Interviewer: The target is Glutaredoxin 2: MTRITLISRGGCHLCEVAEQTLDRIAPGDWTRVDVDSSVELQRDYDDRVPVILLDGREHGYWRVEEARLLRDLARQPGEPHL

The starting antibody Fv, numbered sequentially along each chain, is: VH: QVQLVQSGAEVKKPGSSVKVSCKASGGSFILANAHWVRQAPGQGLEYLGYIFSLVDMKNYNEKFKGRVTITADKSTSTAYMELSSLRSEDTAVYYCARDKLPQDAYALAYWGQGTMVTVSS VL: DVVMTQSPLSLPVTLGQPASISCRSSQSVVDSDGDSDLYWFQQRPGQSPRRLIYKASNRDSGVPDRFSGSGSGTDFTLKISRVEAEDVGVYYCMQGLYLPYTFGQGTKLEIK

Folding the sequences together gives this model.
């Protein structure tokens, strides 16, 4: 399981930039969730995508704060995958 | 307003397992972490771990990693904690707790009523 | 694990007098936003814990204003300006920055 969740939408420029950023700085440590995949997600996130969650807590929205995210990842390494 | 209702008290023998449930109502079930905390009689609070139901992400306190399993059922808004290989020192009240979703008011904002688990031979 | 140390562990207080509880963490609990990820809980006799304070100094809704939290980094204080009978119970601090979350030992507040 990955520690980062990105609430995202297809065809959203800021979302595409956020995905590219996460692929660069945290390869293999993030999961994409489509905001349009459930009513609950739309209700809470529709106008704020992309939203970045770390360990189930909101880390930021609209852009990935790279330095801050990398610092927080180093502080609490995730559970071993195997 | 979030409410957490836990399953009833259990009496178990050493070596067995227990599974405690925690049904949530109100708030967002899939978007808030569900946590488990225990308290042995007359003692303090001890953190067991959590689940983030949206992506089925889990983290366990290393002290319990081999014996604790935390799961969730999104369709019933219910989180579960299972503790295996029970010993007498596992006798405790087990609490579920949930985060509050405004981003700056997070951890363990809401608590269940607790479930007493007694392990005795 | 981050060790949370409370002082005192037993706190007898006369009704109407102030009370102060110290909590120290073995390492900084300041998050990347500059907030201290420190929480205070009250557990009245026979009840579940109830959160009083989040992020070191913010009172939860419905918590009386006689409760206040302060501190940053590693050194934190919960104050009750005027102790009332319903304040009897055990108070815990908790850090929520590092997993596992860890609690202080608890401070038992009693009316003397």
């Amino acid at each position: 399981m990955t520690r980062i969740t990105l609430i995202s939408r297809g065809g959203c420029h800021l979302c595409e930039v956020a995905e590219q950023t996460l692929d660069r700085i945290a390869p293999g440590d993030w999961t994409r969730v489509d905001v349009d995949s459930s009513v609950e997600l739309q209700r809470d996130y529709d106008d704020r995508v992309p939203v970045i969650l770390l360990d189930g807590r909101e880390h930021g929205y609209w852009r990935v704060e790279e330095a801050r995210l990398l610092r927080d990842l180093a502080r609490q390494p995730g559970e071993p995958h195997l | 307003q979030v409410q957490l209702v836990q399953s009833g008290a259990e009496v178990k023998k050493p070596g067995s397992s227990v599974k405690v449930s925690c049904k949530a109502s109100g708030g967002s079930f899939i978007l808030a972490n569900a946590h488990w905390v225990r308290q042995a009689p007359g003692q303090g609070l001890e953190y067991l771990g959590y689940i983030f139901s949206l992506v089925d992400m889990k983290n366990y306190n290393e002290k319990f990693k081999g014996r604790v399993t935390i799961t969730a059922d999104k369709s019933t808004s219910t989180a579960y904690m299972e503790l295996s290989s029970l010993r007498s020192e596992d006798t405790a009240v087990y609490y579920c707790a949930r985060d509050k979703l405004p981003q700056d008011a997070y951890a363990l904002a809401y608590w269940g009523q607790g479930t007493m688990v007694t392990v005795s031979s | 694990d981050v060790v949370m140390t409370q002082s005192p562990l037993s706190l007898p207080v006369t009704l109407g007098q102030p009370a102060s509880i110290s909590c120290r963490s073995s390492q900084s609990v300041v998050d990347s936003d500059g907030d201290s990820d420190l929480y205070w809980f009250q557990q009245r006799p026979g009840q579940s814990p109830r959160r009083l304070i989040y992020k070191a100094s913010n009172r939860d809704s419905g918590v009386p204003d006689r409760f206040s939290g302060s501190g940053s980094g590693t050194d934190f204080t919960l104050k009750i300006s005027r102790v009332e009978a319903e304040d009897v119970g055990v108070y815990y601090c908790m850090q929520g920055l590092y997993l596992p979350y860890t609690f202080g030992q608890g401070t038992k507040l009693e009316i003397k």

Designer: All structures and binding outcomes here are computed predictions, not measurements.

Interviewer: If we make heavy Ile30→Leu + Asn33→Pro, do we lose affinity?

Designer: Yes, predicted affinity falls. Heavy Leu30 still rests against target Glu40, but proline cannot donate the hydrogen bond that heavy Asn33 makes to the target's Asp55 backbone. That may contribute, along with two hydrogen bonds lost elsewhere.

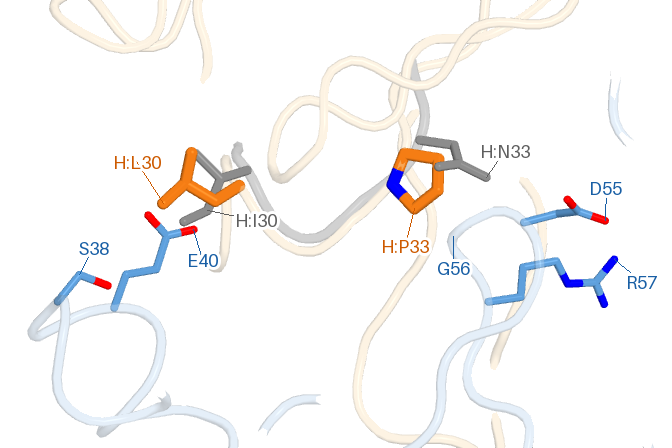
Heavy Ile30→Leu + Asn33→Pro near target Glu40, Asp55 and Gly56, with old side chains gray, new ones orange and target residues blue. The close-ups each come from a single predicted structure, whose polar contacts are dashed; the discussion ignores those that don't recur across predictions.

Interviewer: Would heavy Phe52→Leu + Asp56→Glu + light Gly96→Arg hurt binding?

Designer: Yes, it's predicted to hurt badly, leaving no reliable pose. Leucine may cover target Leu53 and Gly56 less well than the aromatic ring. The backbone of light Gly96 bonds to target Arg57, so arginine there could bring crowding and repulsion.

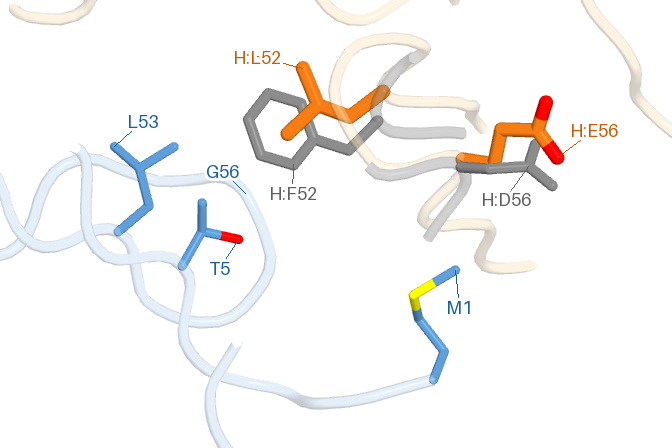
Heavy Phe52→Leu + Asp56→Glu near target Met1, Leu53 and Gly56.

Interviewer: Does heavy Tyr50→Glu + light Tyr101→Asn make it stick better?

Designer: No, modelled binding worsens. Light Tyr101 hydrogen-bonds to target Arg57, which the shorter asparagine apparently cannot reach. Heavy Tyr50 only grazes target Asp55, though an acid near that aspartate may also be unwelcome.

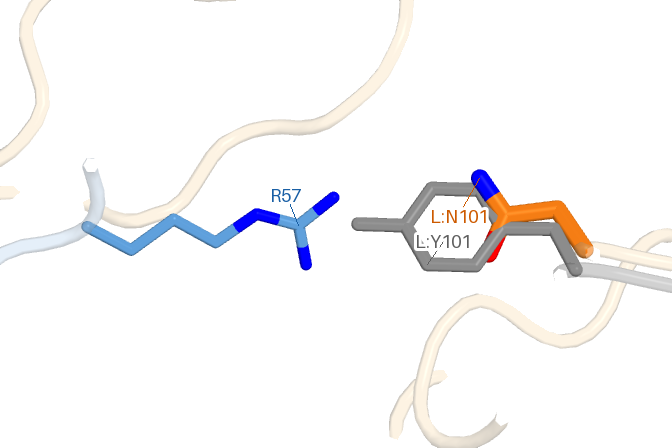
Light Tyr101→Asn near target Arg57.

Interviewer: Any penalty from heavy Met57→Leu + Gln103→Gly + Ala107→Pro?

Designer: None predicted, and no bonus either, so the starting design remains the current lead. Heavy Leu57 trades target Arg3 for Met1. As the pose shifts, heavy Pro107 and Gly103 pick up target Arg57 and Glu58 while heavy Tyr106 releases them, perhaps an even exchange.

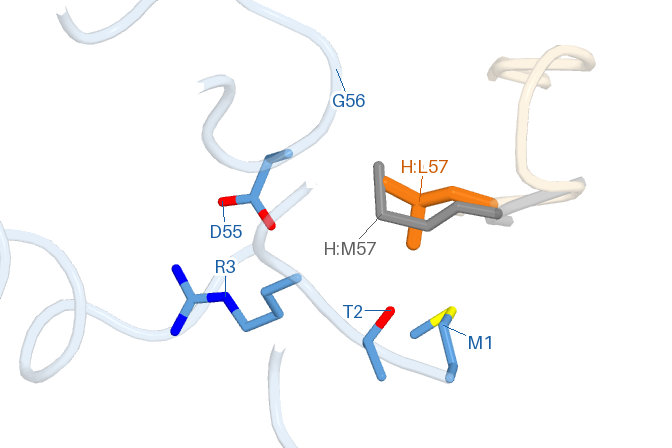
Heavy Met57→Leu near target Met1, Arg3 and Asp55.

Interviewer: Do we lose affinity with heavy Ile30→Glu + Met57→Glu + light Asp37→Tyr + Tyr101→Pro?

Designer: Yes, predicted affinity falls sharply, and the placement becomes uncertain. The light mutations remove the side chains holding target Arg57 by a salt bridge and a hydrogen bond. The heavy ones put acids where hydrophobic residues meet target Glu40 and Asp55, possibly adding repulsion.

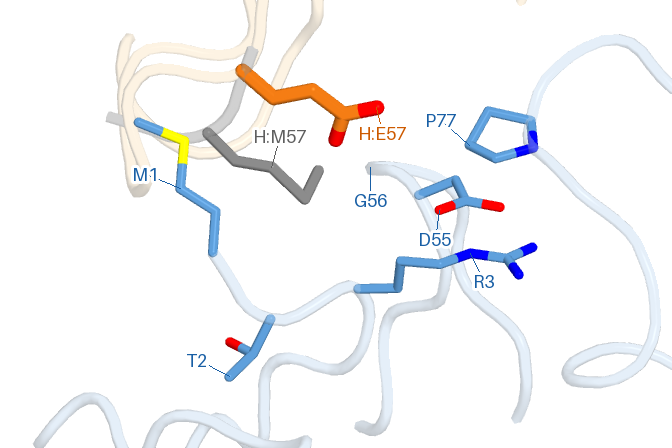
Heavy Met57→Glu near target Arg3 and Asp55.

Interviewer: Would light Asp31→Glu + Ser32→Ile + Leu97→Val + Tyr98→Ile hurt?

Designer: Yes, it should hurt greatly, and no dependable pose emerges. Isoleucine cannot reproduce the hydrogen bonds from light Ser32 to target Arg68 and Asp72. The smaller residues at light 97 and 98 may also fit less well against target Arg75 on the same helix.

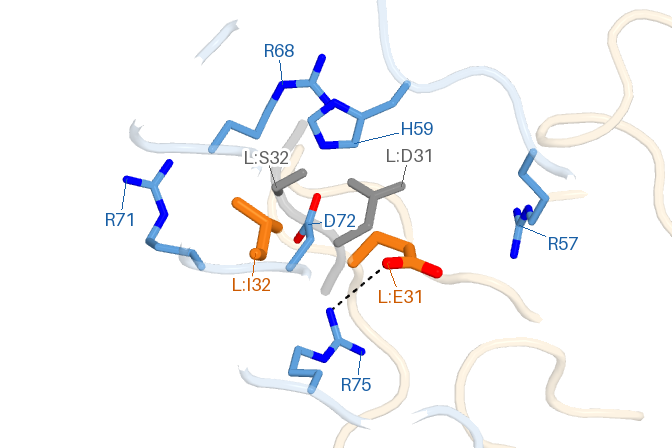
Light Asp31→Glu + Ser32→Ile near target Arg68, Asp72 and Arg75.

Interviewer: Does heavy Tyr50→His + light Leu97→Trp improve binding?

Designer: No, predicted binding weakens. Light Leu97 lies against target Arg75 and bonds through its backbone to target Gln76, whereas tryptophan only skims the area. Light Tyr98 loses that arginine too, suggesting the large ring doesn't fit.

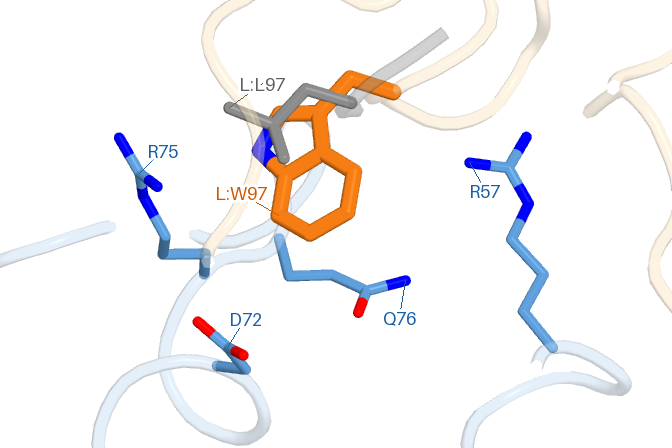
Light Leu97→Trp near target Arg75 and Gln76.

Interviewer: Any penalty from heavy Ala34→Met + Lys58→Tyr + light Leu99→Phe?

Designer: None; it's a predicted bonus, and this becomes the current lead. Heavy Lys58 hardly reaches target Glu79, while tyrosine settles against target Met1 and His81. Heavy Met34 has no stable target contact, and light 99 still just brushes target Gln76. The tyrosine is a plausible cause, but this step doesn't isolate it.

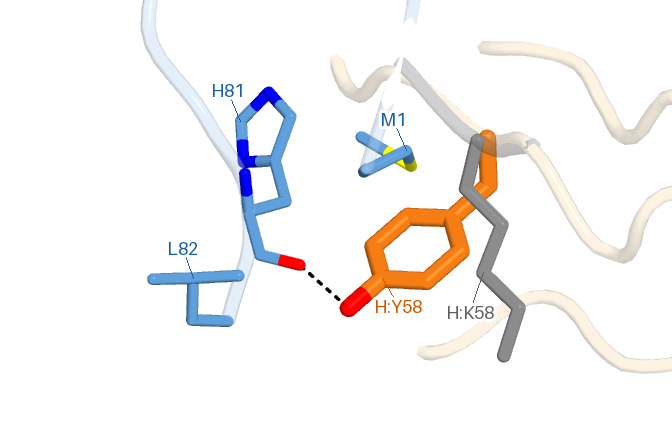
Heavy Lys58→Tyr near target Met1 and His81.

Interviewer: If we make heavy Leu31→Arg + Tyr50→Leu + light Ser32→Thr, do we lose affinity?

Designer: Yes, computed affinity drops steeply. Heavy Arg31 adds a salt bridge to target Asp44, but the binder shifts. Light 32 leaves target Arg68 and Asp72 for Leu82, and heavy Leu54 loses target Leu41. One new charge pair apparently cannot offset the rearrangement.

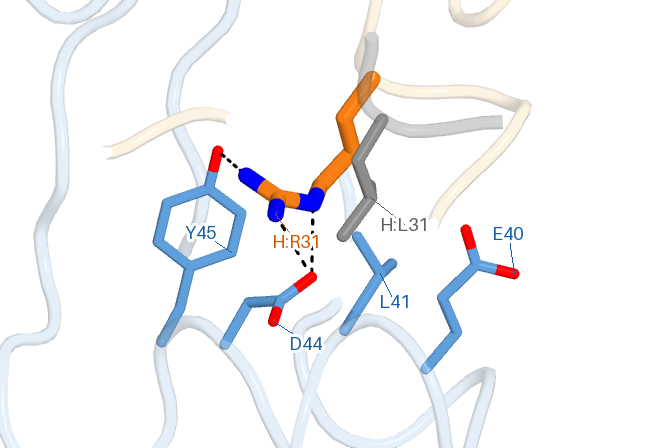
Heavy Leu31→Arg near target Leu41, Asp44 and Tyr45.

Interviewer: Would heavy Met57→Leu + light Asp33→Asn hurt?

Designer: No, it should help, actually, and both mutations join the current lead. Heavy Leu57 keeps target Met1 and Asp55 but drops Arg3, while light Asn33 replaces a salt bridge to target Arg68 with a hydrogen bond. These contacts don't explain the gain, and the same leucine appears in an earlier, neutral step.

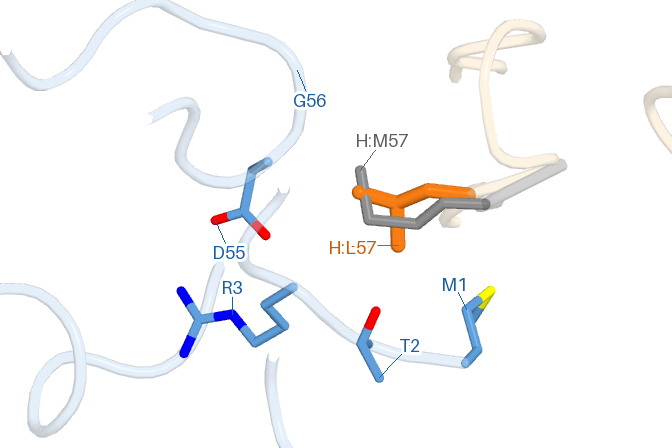
Heavy Met57→Leu near target Met1, Arg3 and Asp55.

Interviewer: Does heavy Tyr58→Asn + Asn59→Leu + Tyr106→Ala + light Phe99→Tyr make it stick better?

Designer: No, it's predicted to bind worse. Heavy 58 lets go of target Met1, and heavy 106 loses most of its hold on target Arg57 and Glu58. The other two mutations add only glancing contacts, probably too little to replace two aromatic rings.

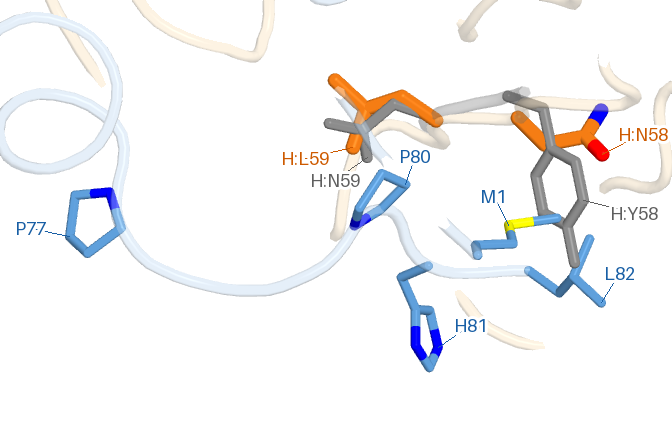
Heavy Tyr58→Asn + Asn59→Leu near target Met1 and Pro80.

Interviewer: Any penalty from heavy Ile30→Ser + Asn59→Asp + Leu101→Gly + Gln103→Arg?

Designer: None; modelled binding improves, and all four enter the current lead. Heavy Arg103 lies against target Arg48 despite their like charges, and heavy 30 gives up target Glu40. Heavy Pro102 gains a backbone hydrogen bond with target Glu58, and light Lys55 is no longer close to the positive target Arg57. Glycine may let the heavy CDR3 loop settle better, but no single mutation can take the credit.

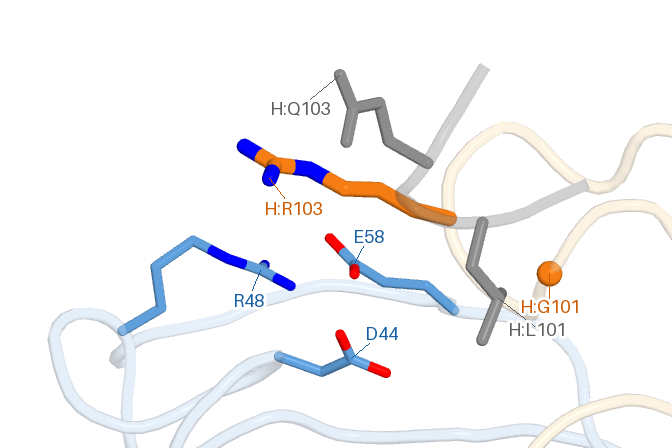
Heavy Leu101→Gly + Gln103→Arg near target Asp44, Arg48 and Glu58.

Interviewer: Do we lose affinity with heavy Asn33→Val + Tyr58→Leu + Pro102→Asn?

Designer: Yes, the predicted loss is large. Heavy Val33 cannot bond to the target's Asp55 backbone, and heavy Asn102 exchanges the bond with target Glu58 for contact with Tyr45. Heavy Leu58 still meets target Met1, so the missing hydrogen bonds seem the likelier cause.

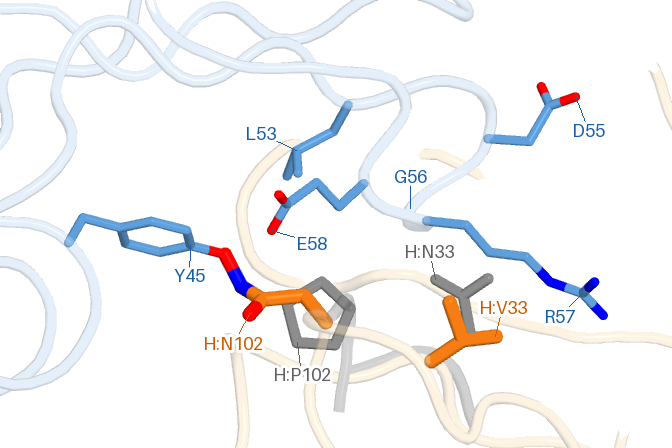
Heavy Asn33→Val + Pro102→Asn near target Tyr45, Asp55 and Glu58.

Interviewer: Would heavy Leu57→Met + Tyr58→Lys + light Asn33→Asp hurt?

Designer: Yes, restoring these starting residues is expected to hurt badly. Heavy 57 keeps its partners and light Asp33 regains the salt bridge to target Arg68, but heavy Lys58 scarcely reaches target Met1. That fits a role for the tyrosine, though the contacts hardly account for so large a drop.

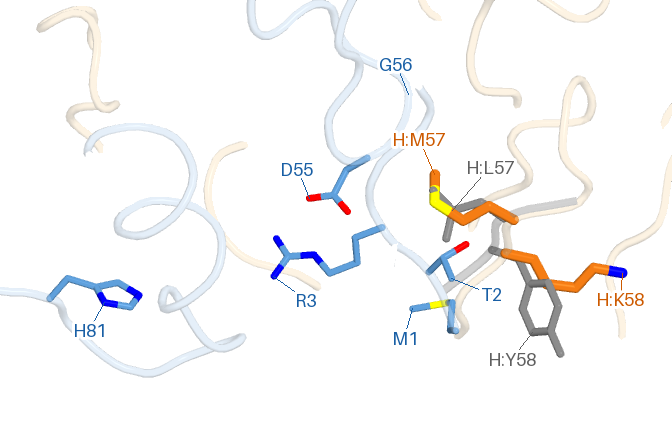
Heavy Leu57→Met + Tyr58→Lys near target Met1, Arg3 and Asp55.

Interviewer: Does heavy Asn33→Lys + Pro102→Leu improve binding?

Designer: No, predicted binding worsens, so the current lead stands. Both hydrogen bonds to the target backbone survive, and heavy Leu102 even adds contact with target Tyr45 and Leu53. The contacts leave this unexplained; burying a lysine or losing proline's rigidity might be costly.

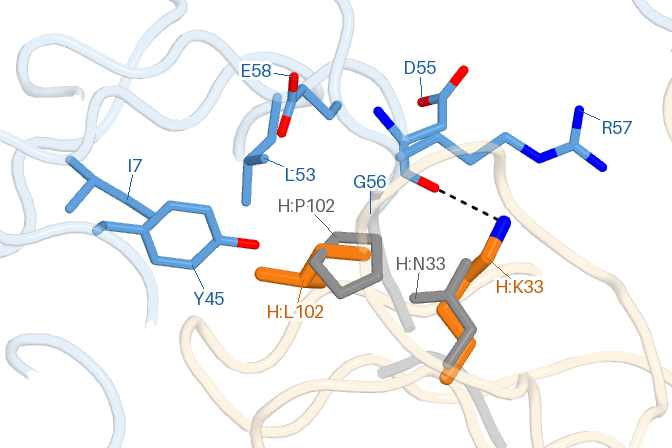
Heavy Asn33→Lys + Pro102→Leu near target Tyr45, Leu53, Asp55 and Glu58.

Interviewer: Which design comes out best?

Designer: The one carrying heavy Ile30→Ser + Ala34→Met + Met57→Leu + Lys58→Tyr + Asn59→Asp + Leu101→Gly + Gln103→Arg and light Asp33→Asn + Leu99→Phe. It is predicted to bind far better than the start, with a confidently modelled interface.

Its sequence is: VH: QVQLVQSGAEVKKPGSSVKVSCKASGGSFSLANMHWVRQAPGQGLEYLGYIFSLVDLYDYNEKFKGRVTITADKSTSTAYMELSSLRSEDTAVYYCARDKGPRDAYALAYWGQGTMVTVSS VL: DVVMTQSPLSLPVTLGQPASISCRSSQSVVDSNGDSDLYWFQQRPGQSPRRLIYKASNRDSGVPDRFSGSGSGTDFTLKISRVEAEDVGVYYCMQGLYFPYTFGQGTKLEIK

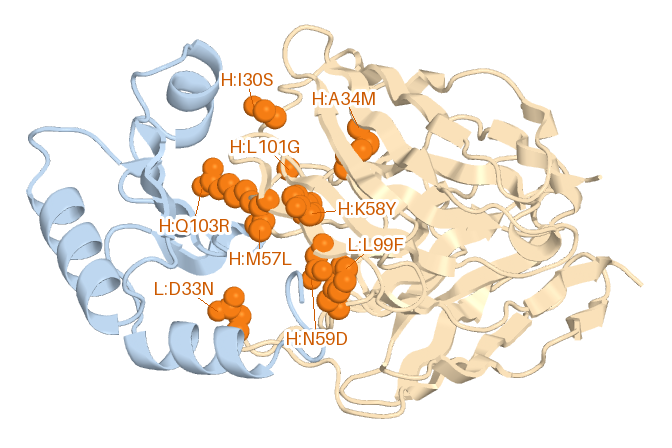
The whole final complex, with the target pale blue, the binder pale orange and side chains that differ from the start as orange spheres.

Interviewer: What does this target want from a binder?

Designer: Every step combines mutations, so individual preferences are inferences. The predictions favor polar partners around target Arg57: an acid at light 37, tyrosine at light 101 and the backbone of light Gly96. Along the target's Arg68 to Arg75 helix, they favor a small hydrogen-bonding serine at light 32, with light Leu97 and Tyr98 for packing.

On the heavy chain, they favor hydrophobic Leu31 and Leu54 against target Leu41, Phe52 over target Leu53 and Gly56, and Leu57 and Tyr58 beside target Met1. Heavy Asn33 and Pro102 supply hydrogen bonds to the target backbone at Asp55 and Glu58.

The predictions argue against replacing those last two binder residues, stripping the rings from heavy 58 and 106, adding bulk at light 96 or 97, or placing acids beside target Glu40 and Asp55. An added salt bridge alone is no assurance of better predicted binding.